User: The target is a NusG-like N-terminal domain-containing protein from Nitrospirota.

Target sequence: MSLSNGLPISRKPARRGPGDAQGDSTMHWYVINTKPHREKEAELQLKRLSVETFLPLLRRSKIIRRMRKTVTGPLFPGYLFARFDLNEHHRAVSYARGVRKIVEFGSTPARVDEELIQGMKTRLCNGYVSLAPRLLAPGQVVKIQDGPLSGFEAVFEREMPDHQRVVLLLRTLAYQARVVVPSEQVANL

Starting minibinder: DPMIAIVLAYRAFAVLPGDAELLGPYKLTDDGGIVLFYYVNNKKTRIKVLVDKKGYKYLDITVRKNGKIIKKGKYLIKSLEELKEIIKNI

The predicted pose of the binder on its target:
């Protein structure tokens, strides 16, 4: 299926661009802020402009209703990297669908060096950083981050058999109180 | 604005130990800082990066083991090499 804007397939060679008219000194990596939840759309549209992109992703396992589910998403929501000649592509990148703006320090677009990009890539496996599921151990300190007990630290006791709630021990002024809260209200410290 | 700190946050991520296990995506704080949590060697590390109005770059680190803070510090970051060294010594 043809691209909607008439651009060819996104598999263009990285060196076909005019960015090496003076060598590689005009092609730089920039940070792109995207519209909410539009990181992959922005990446696709930038690739259609023959702009090289890098969108680091997370992969995590969740237990939902006794089923393990793998979920993926951006490592840093709302951001990705793009490599382009600023003088040539600034306007096209800024108006690409899914892009909110090129990130700036003051009024100067934020450049990142190749070492940063390669350093991040060495931490990925097949484009992902895998989150290890961290099972809560009895006695582990956790934080309640939602609900009427938000902000309190508590001691994890056990998970309820339904796998949706956890039993915590709160420390109060004179005693510990046992409470049962939904698992999603609890975060590791 | 968290956009001011974003490059520093990516630099910190890039130099994390190779065996660091992230606990989630970056989180934004109300003061424009960016926080990341990870495990390495049974220690939970919180890194916060912040760039202030004058452009000074800060790294705030808290390390917990078994729920107890075993290391805590705030550092003014003057160079990439300093950032790498601080993170390496966590």
């Amino acid at each position: 299926m043809s691209l909607s804007n008439g651009l060819p397939i996104s598999r263009k060679p990285a060196r076909r661009g005019p960015g090496d008219a003076q060598g590689d000194s005009t092609m730089h990596w920039y940070v792109i802020n995207t519209k909410p939840h539009r990181e992959k759309e922005a990446e696709l549209q930038l690739k259609r402009l023959s702009v090289e992109t890098f969108l680091p992703l997370l992969r995590r396992s969740k237990i939902i209703r006794r089923m393990r589910k793998t979920v993926t998403g951006p490592l840093f929501p709302g951001y990705l990297f793009a490599r382009f000649d600023l003088n040539e592509h600034h306007r096209a990148v800024s108006y690409a669908r899914g892009v909110r703006k090129i990130v700036e320090f003051g009024s100067t677009p934020a450049r990142v060096d190749e070492e940063l990009i390669q350093g991040m890539k060495t931490r990925l496996c097949n484009g992902y950083v895998s989150l290890a599921p961290r099972l809560l151990a009895p006695g582990q300190v956790v934080k309640i981050q939602d609900g009427p007990l938000s902000g309190f630290e508590a001691v994890f006791e056990r998970e309820m058999p339904d796998h949706q709630r956890v039993v915590l021990l709160l420390r109060t002024l004179a005693y510990q109180a046992r409470v049962v809260v939904p698992s999603e209200q609890v975060a590791n410290l | 604005d968290p956009m001011i700190a974003i490059v520093l946050a990516y630099r910190a991520f890039a130099v994390l130990p190779g065996d660091a296990e992230l606990l989630g995506p970056y989180k934004l704080t109300d003061d424009g800082g960016i926080v990341l949590f990870y495990y390495v060697n049974n220690k939970k590390t919180r890194i916060k990066v912040l760039v202030d109005k004058k452009g000074y770059k800060y790294l705030d680190i808290t390390v917990r083991k078994n729920g107890k803070i075993i290391k805590k510090g705030k550092y003014l970051i003057k160079s990439l090499e300093e950032l790498k060294e601080i993170i390496k010594n966590i």

Advisor: Every structure and effect on binding here is a computed prediction, presumably a reasonable guess, and none is measured.

User: The first step is R11P. The binder's Arg11, in helix 1, forms a salt bridge with target Asp113 and lies against Leu116. Gain, loss or no change?

Advisor: A large predicted loss, so the starting design remains the parent. The variant cannot be placed reliably on the target. Proline removes the charge and probably disrupts the helix.

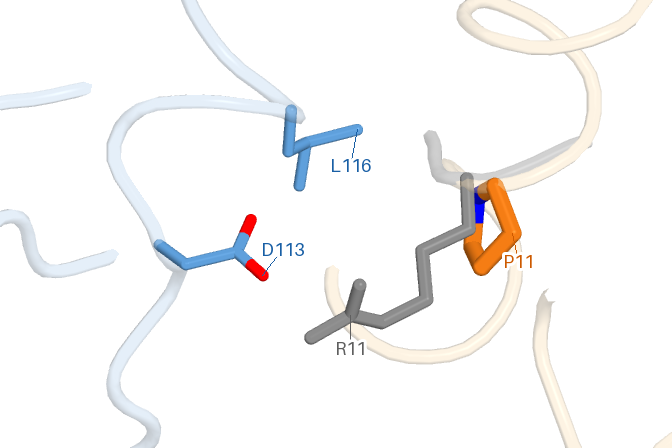
R11P laid onto the earlier pose near target Asp113 and Leu116, with the old side chain gray, the new one orange and target residues blue. These views use one predicted model apiece and draw its polar contacts as dashes; the discussion ignores those that don't recur across predictions.

User: Binder loop residue Leu23 grazes target Leu131. Does L23I make the binder less effective?

Advisor: Yes, it is predicted to be less effective. Isoleucine still grazes Leu131, but binder Tyr26 loses its backbone hydrogen bond to target Leu75. Branching nearer the backbone may distort the loop.

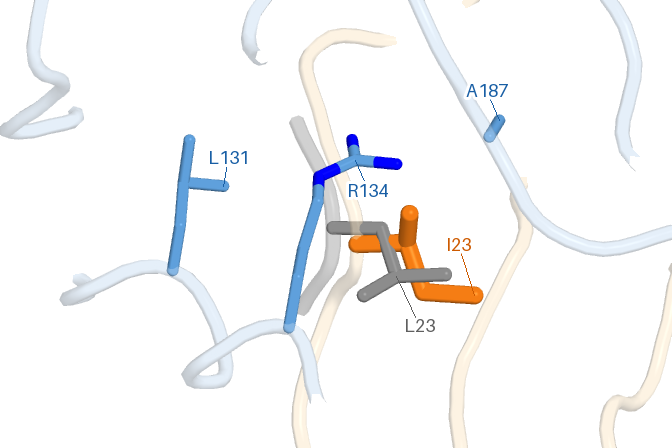
L23I with target Leu131, Arg134 and Ala187.

User: I'm thinking about A9V+Y39R+K44F. The binder's helical Ala9 meets target Phe76. On its strands, Tyr39 meets target Arg134, and Lys44 touches target Asn188 and hydrogen-bonds to its backbone. Worth it?

Advisor: Probably not; binding is predicted to fall. The pose shifts, with Val9 still on Phe76, Arg39 brushing target Ala132 and Phe44 against target Glu184. Losing the old strand contacts may matter, but no mutation is isolated.

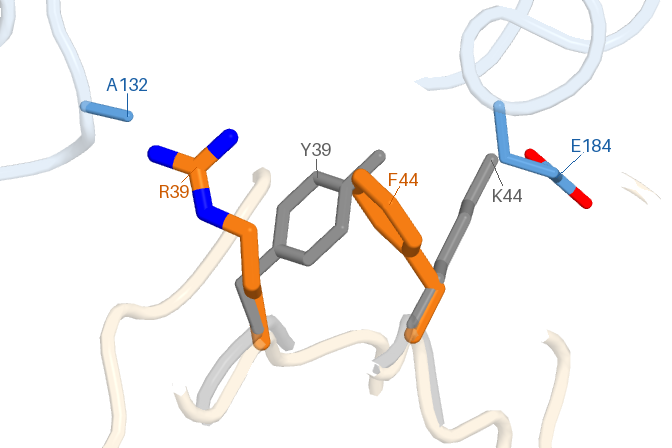
K44F and Y39R with target Ala132 and Glu184, the old binder laid onto the new pose.

User: Binder Phe13, in helix 1, sits against target Leu75, Met120, Arg123 and Val129, and its backbone hydrogen-bonds to Arg123. Rate F13I: helps, hurts or neutral?

Advisor: It hurts predicted binding badly, and no reliable pose emerges. Isoleucine is also hydrophobic, but probably cannot span the surface the ring covers.

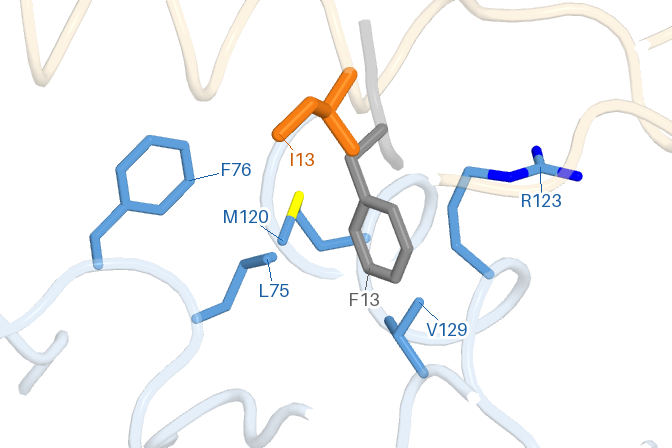
F13I with target Leu75, Phe76, Met120, Arg123 and Val129.

User: The binder's helical Ala14 skims target Leu116, Gly119, Met120 and Arg123. Its strand residue Arg64 grazes target Leu189, and its loop residue Gly67 has no steady contact. Gain, loss or no change from A14S+R64M+G67D?

Advisor: A large predicted loss, with no dependable pose. Serine may suit that mostly nonpolar patch poorly, or the loop may need glycine's flexibility, but the effects cannot be separated.

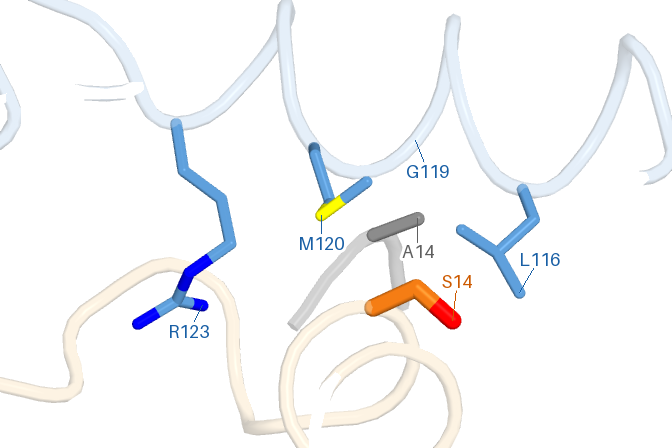
A14S with target Leu116, Gly119, Met120 and Arg123.

User: Does A14I alone, replacing that same loosely touching alanine, make the binder less effective?

Advisor: No, it is predicted to be far more effective, and this becomes the parent. In a shifted pose, Ile14 rests against target Leu116, Gly119 and Met120, and its backbone hydrogen-bonds to Arg123. Gly119 has no side chain, so it likely leaves a hollow that isoleucine fills better than alanine.

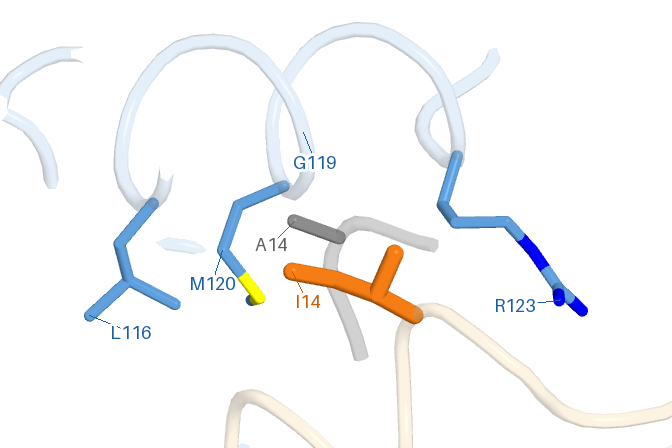
A14I with target Leu116, Gly119, Met120 and Arg123.

User: Binder Ile4, early in helix 1, now touches target Leu7 and Phe105. Is I4K worth it?

Advisor: Probably, yes. A gain in binding is predicted, and the mutation is kept. Lys4 only brushes Phe105, while binder Val7 gains contact with that ring and binder Tyr10 with target Val31. The helix may seat better with a flexible, water-loving residue at this edge.

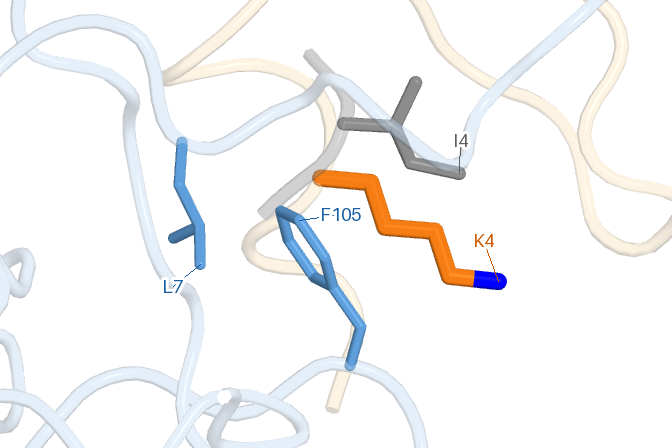
I4K with target Leu7 and Phe105.

User: Binder loop residue Tyr26 lies against target Leu75 and Phe76, sharing a backbone hydrogen bond with Leu75. On the binder's strands, Leu28 has no steady contact and Phe37 touches target Glu184. Does Y26P+L28E+F37E help, hurt or do neither?

Advisor: It helps predicted binding and gives the next parent. Pro26 cannot donate the hydrogen bond but still touches both residues. Glu28 grazes target Tyr79, Glu37 has no steady partner, and binder Lys84 gains a salt bridge to target Glu115. A stiffer loop or the new bridge may contribute, though no single mutation can be credited.

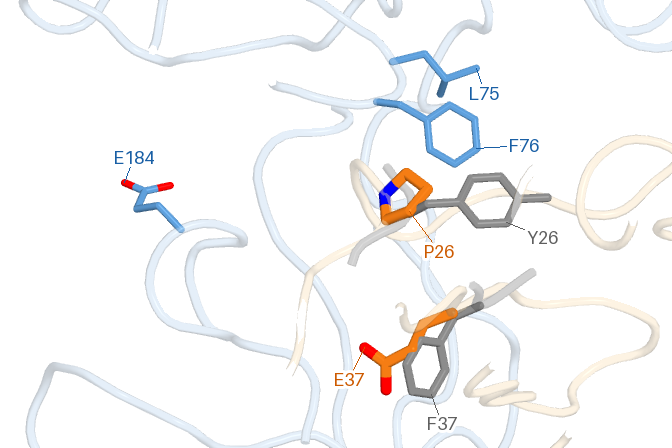
Y26P and F37E with target Leu75, Phe76 and Glu184.

User: Binder Phe13 now contacts target Leu75, Phe76, Met120 and Arg123. Gain, loss or no change from F13W?

Advisor: A predicted loss. Tryptophan reaches target Leu124 and Val129 but leaves Phe76, the pose shifts, and the binder's Lys84 bridge disappears. With isoleucine also faring worse, the site seems to prefer phenylalanine's size and shape.

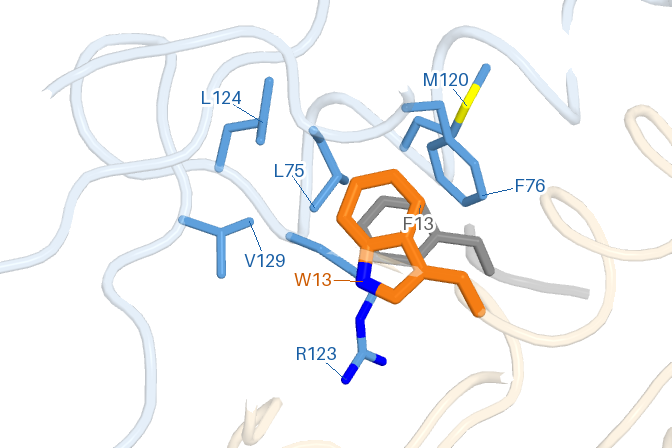
F13W with target Leu75, Phe76, Met120, Arg123, Leu124 and Val129.

User: Binder Ile6, in helix 1, nestles against target Phe76 and Tyr79. Does I6S make the binder less effective?

Advisor: Yes, far less effective in the prediction. Serine keeps Tyr79 but loses Phe76, and binder Val7 loses target Val112. A small polar side chain probably leaves the aromatic patch poorly covered.

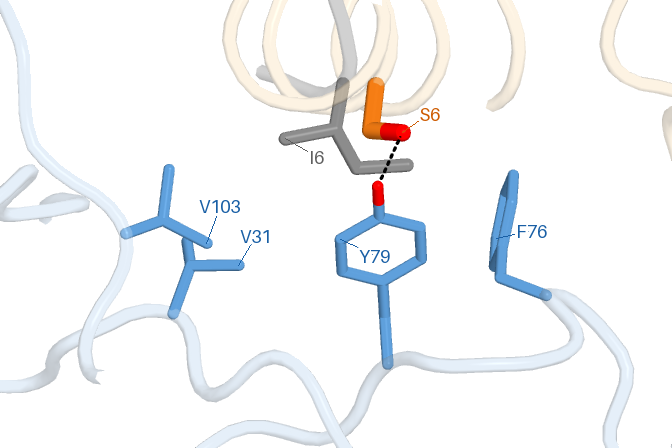
I6S with target Val31, Phe76, Tyr79 and Val103.

User: I'm considering R11P on this parent, where Arg11 still pairs with target Asp113 and touches Leu116. Worth it?

Advisor: Probably not; binding is predicted to fall sharply. Pro11 touches Leu116 in a shifted pose, but the salt bridge is gone. As before, both the lost charge and a strained helix could be responsible.

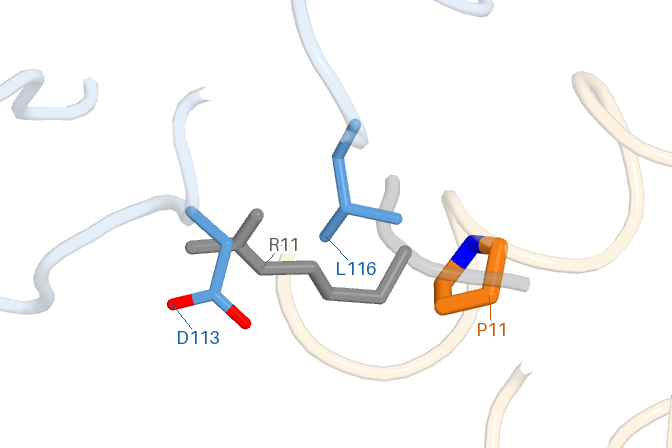
R11P with target Asp113 and Leu116.

User: Binder loop residue Asn42 makes no lasting target contact. Rate N42D: helps, hurts or neutral?

Advisor: Neutral for predicted binding, so the parent stays. Aspartate finds no steady partner either, which probably explains why its charge matters little.

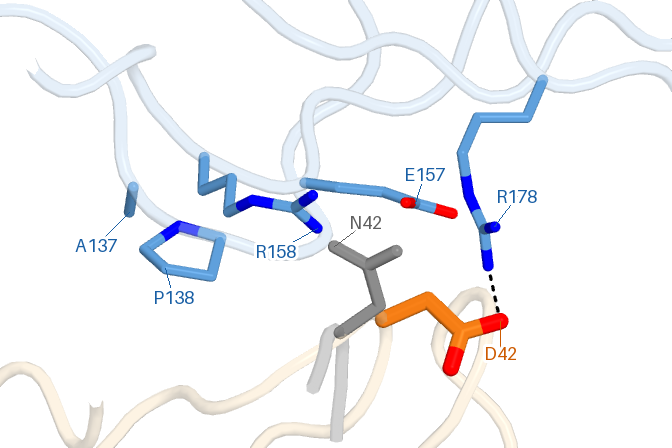
N42D with target Ala137, Pro138, Glu157, Arg158 and Arg178.

User: Binder Tyr10, in helix 1, sits among target Val31, Phe76, Phe81, Leu116 and Met120. Gain, loss or no change from Y10F?

Advisor: Essentially no change is predicted, and tyrosine stays. Phenylalanine keeps the same neighbours, suggesting that the ring matters more than the hydroxyl in this hydrophobic pocket.

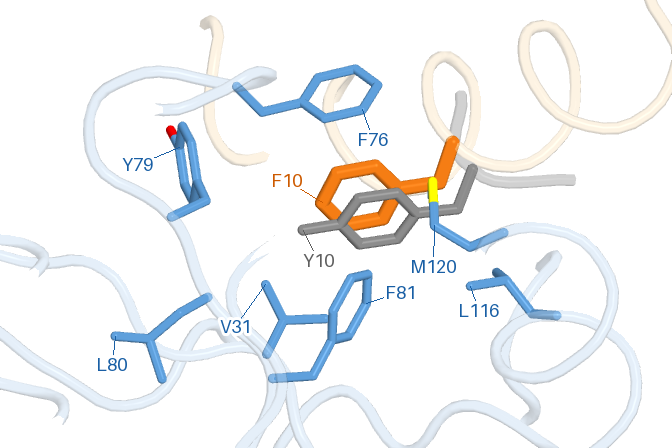
Y10F with target Val31, Phe76, Tyr79, Leu80, Phe81, Leu116 and Met120.

User: Binder loop residue Asn66 just reaches target Val141. Does N66T make the binder less effective?

Advisor: Yes, predicted binding is much weaker. Thr66 has no steady contact, the pose shifts, and binder Met3 leaves target Asn33, Lys101 and Val103 for Val31. The faint original contact does not explain so large a loss; perhaps asparagine supports a turn that threonine cannot.

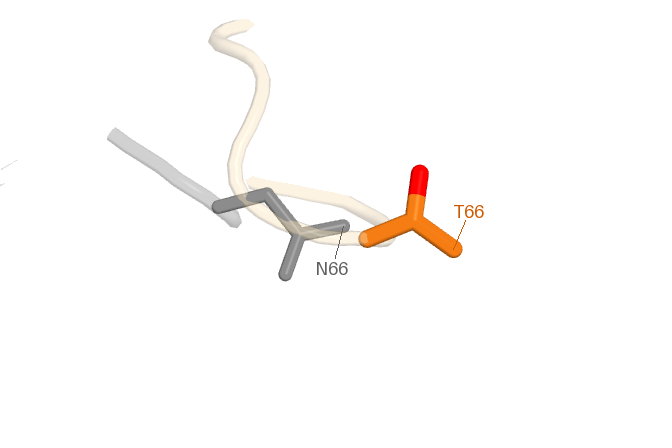
N66T, with the old binder laid onto the new pose and no target residue close enough to draw.

User: Binder strand residue Lys44 now only grazes target Leu189. Is K44Q worth it?

Advisor: Not for binding; no real change is expected, and lysine stays. Gln44 has no steady partner, and binder Tyr39 loses target Arg134, suggesting that both contacts are peripheral here.

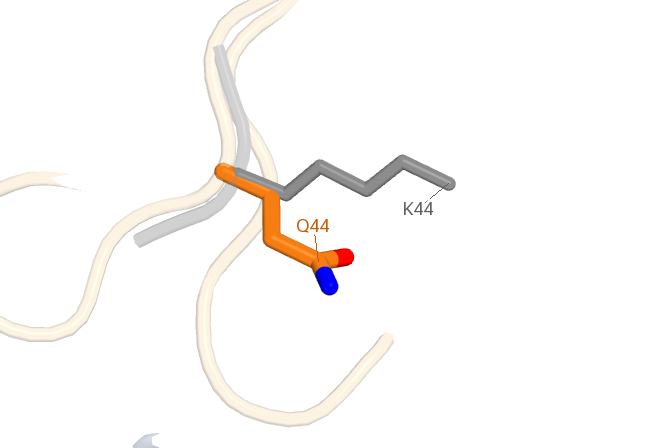
K44Q, with the old binder laid onto the new pose and no target residue near enough to show.

User: Which design is best overall, and what does this target want?

Advisor: The best carries I4K+A14I+Y26P+L28E+F37E. Its interface is modelled with confidence, and it is predicted to bind far better than the start.

Its sequence: DPMKAIVLAYRAFIVLPGDAELLGPPKETDDGGIVLEYYVNNKKTRIKVLVDKKGYKYLDITVRKNGKIIKKGKYLIKSLEELKEIIKNI

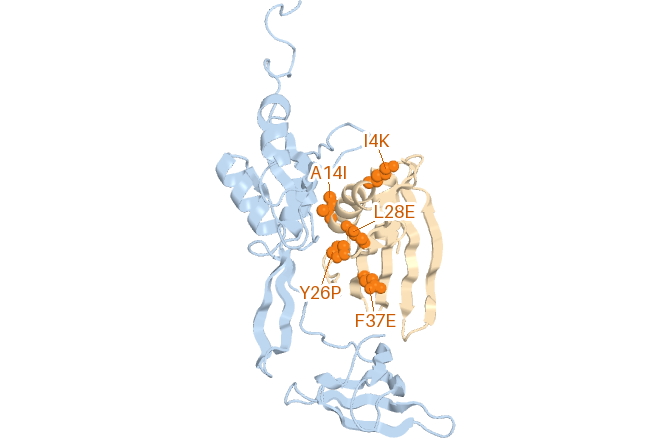
The whole final complex, with the target pale blue, the binder pale orange and side chains that differ from the start as orange spheres.

The predictions favor a hydrophobic face on the binder's helix 1, matched in size to the target. That means Ile6 against target Phe76 and Tyr79, tyrosine or phenylalanine at binder position 10, phenylalanine at 13, and isoleucine at 14 over target Gly119 and Met120. Binder Met3 and Val7 extend this face, Pro25 and Pro26 add loop contacts, and the backbone at 16 and 17 hydrogen-bonds to target Arg123. Binder Arg11 and Lys84 supply positive charges for target Asp113 and Glu115.

On the binder, the predictions also favor lysine over isoleucine at 4 and tolerate the polar swaps at 42 and 44. They disfavor proline at 11, serine at 6, isoleucine or tryptophan at 13, and the beta-branched replacements at loop positions 23 and 66, even though those two positions hardly touch the target.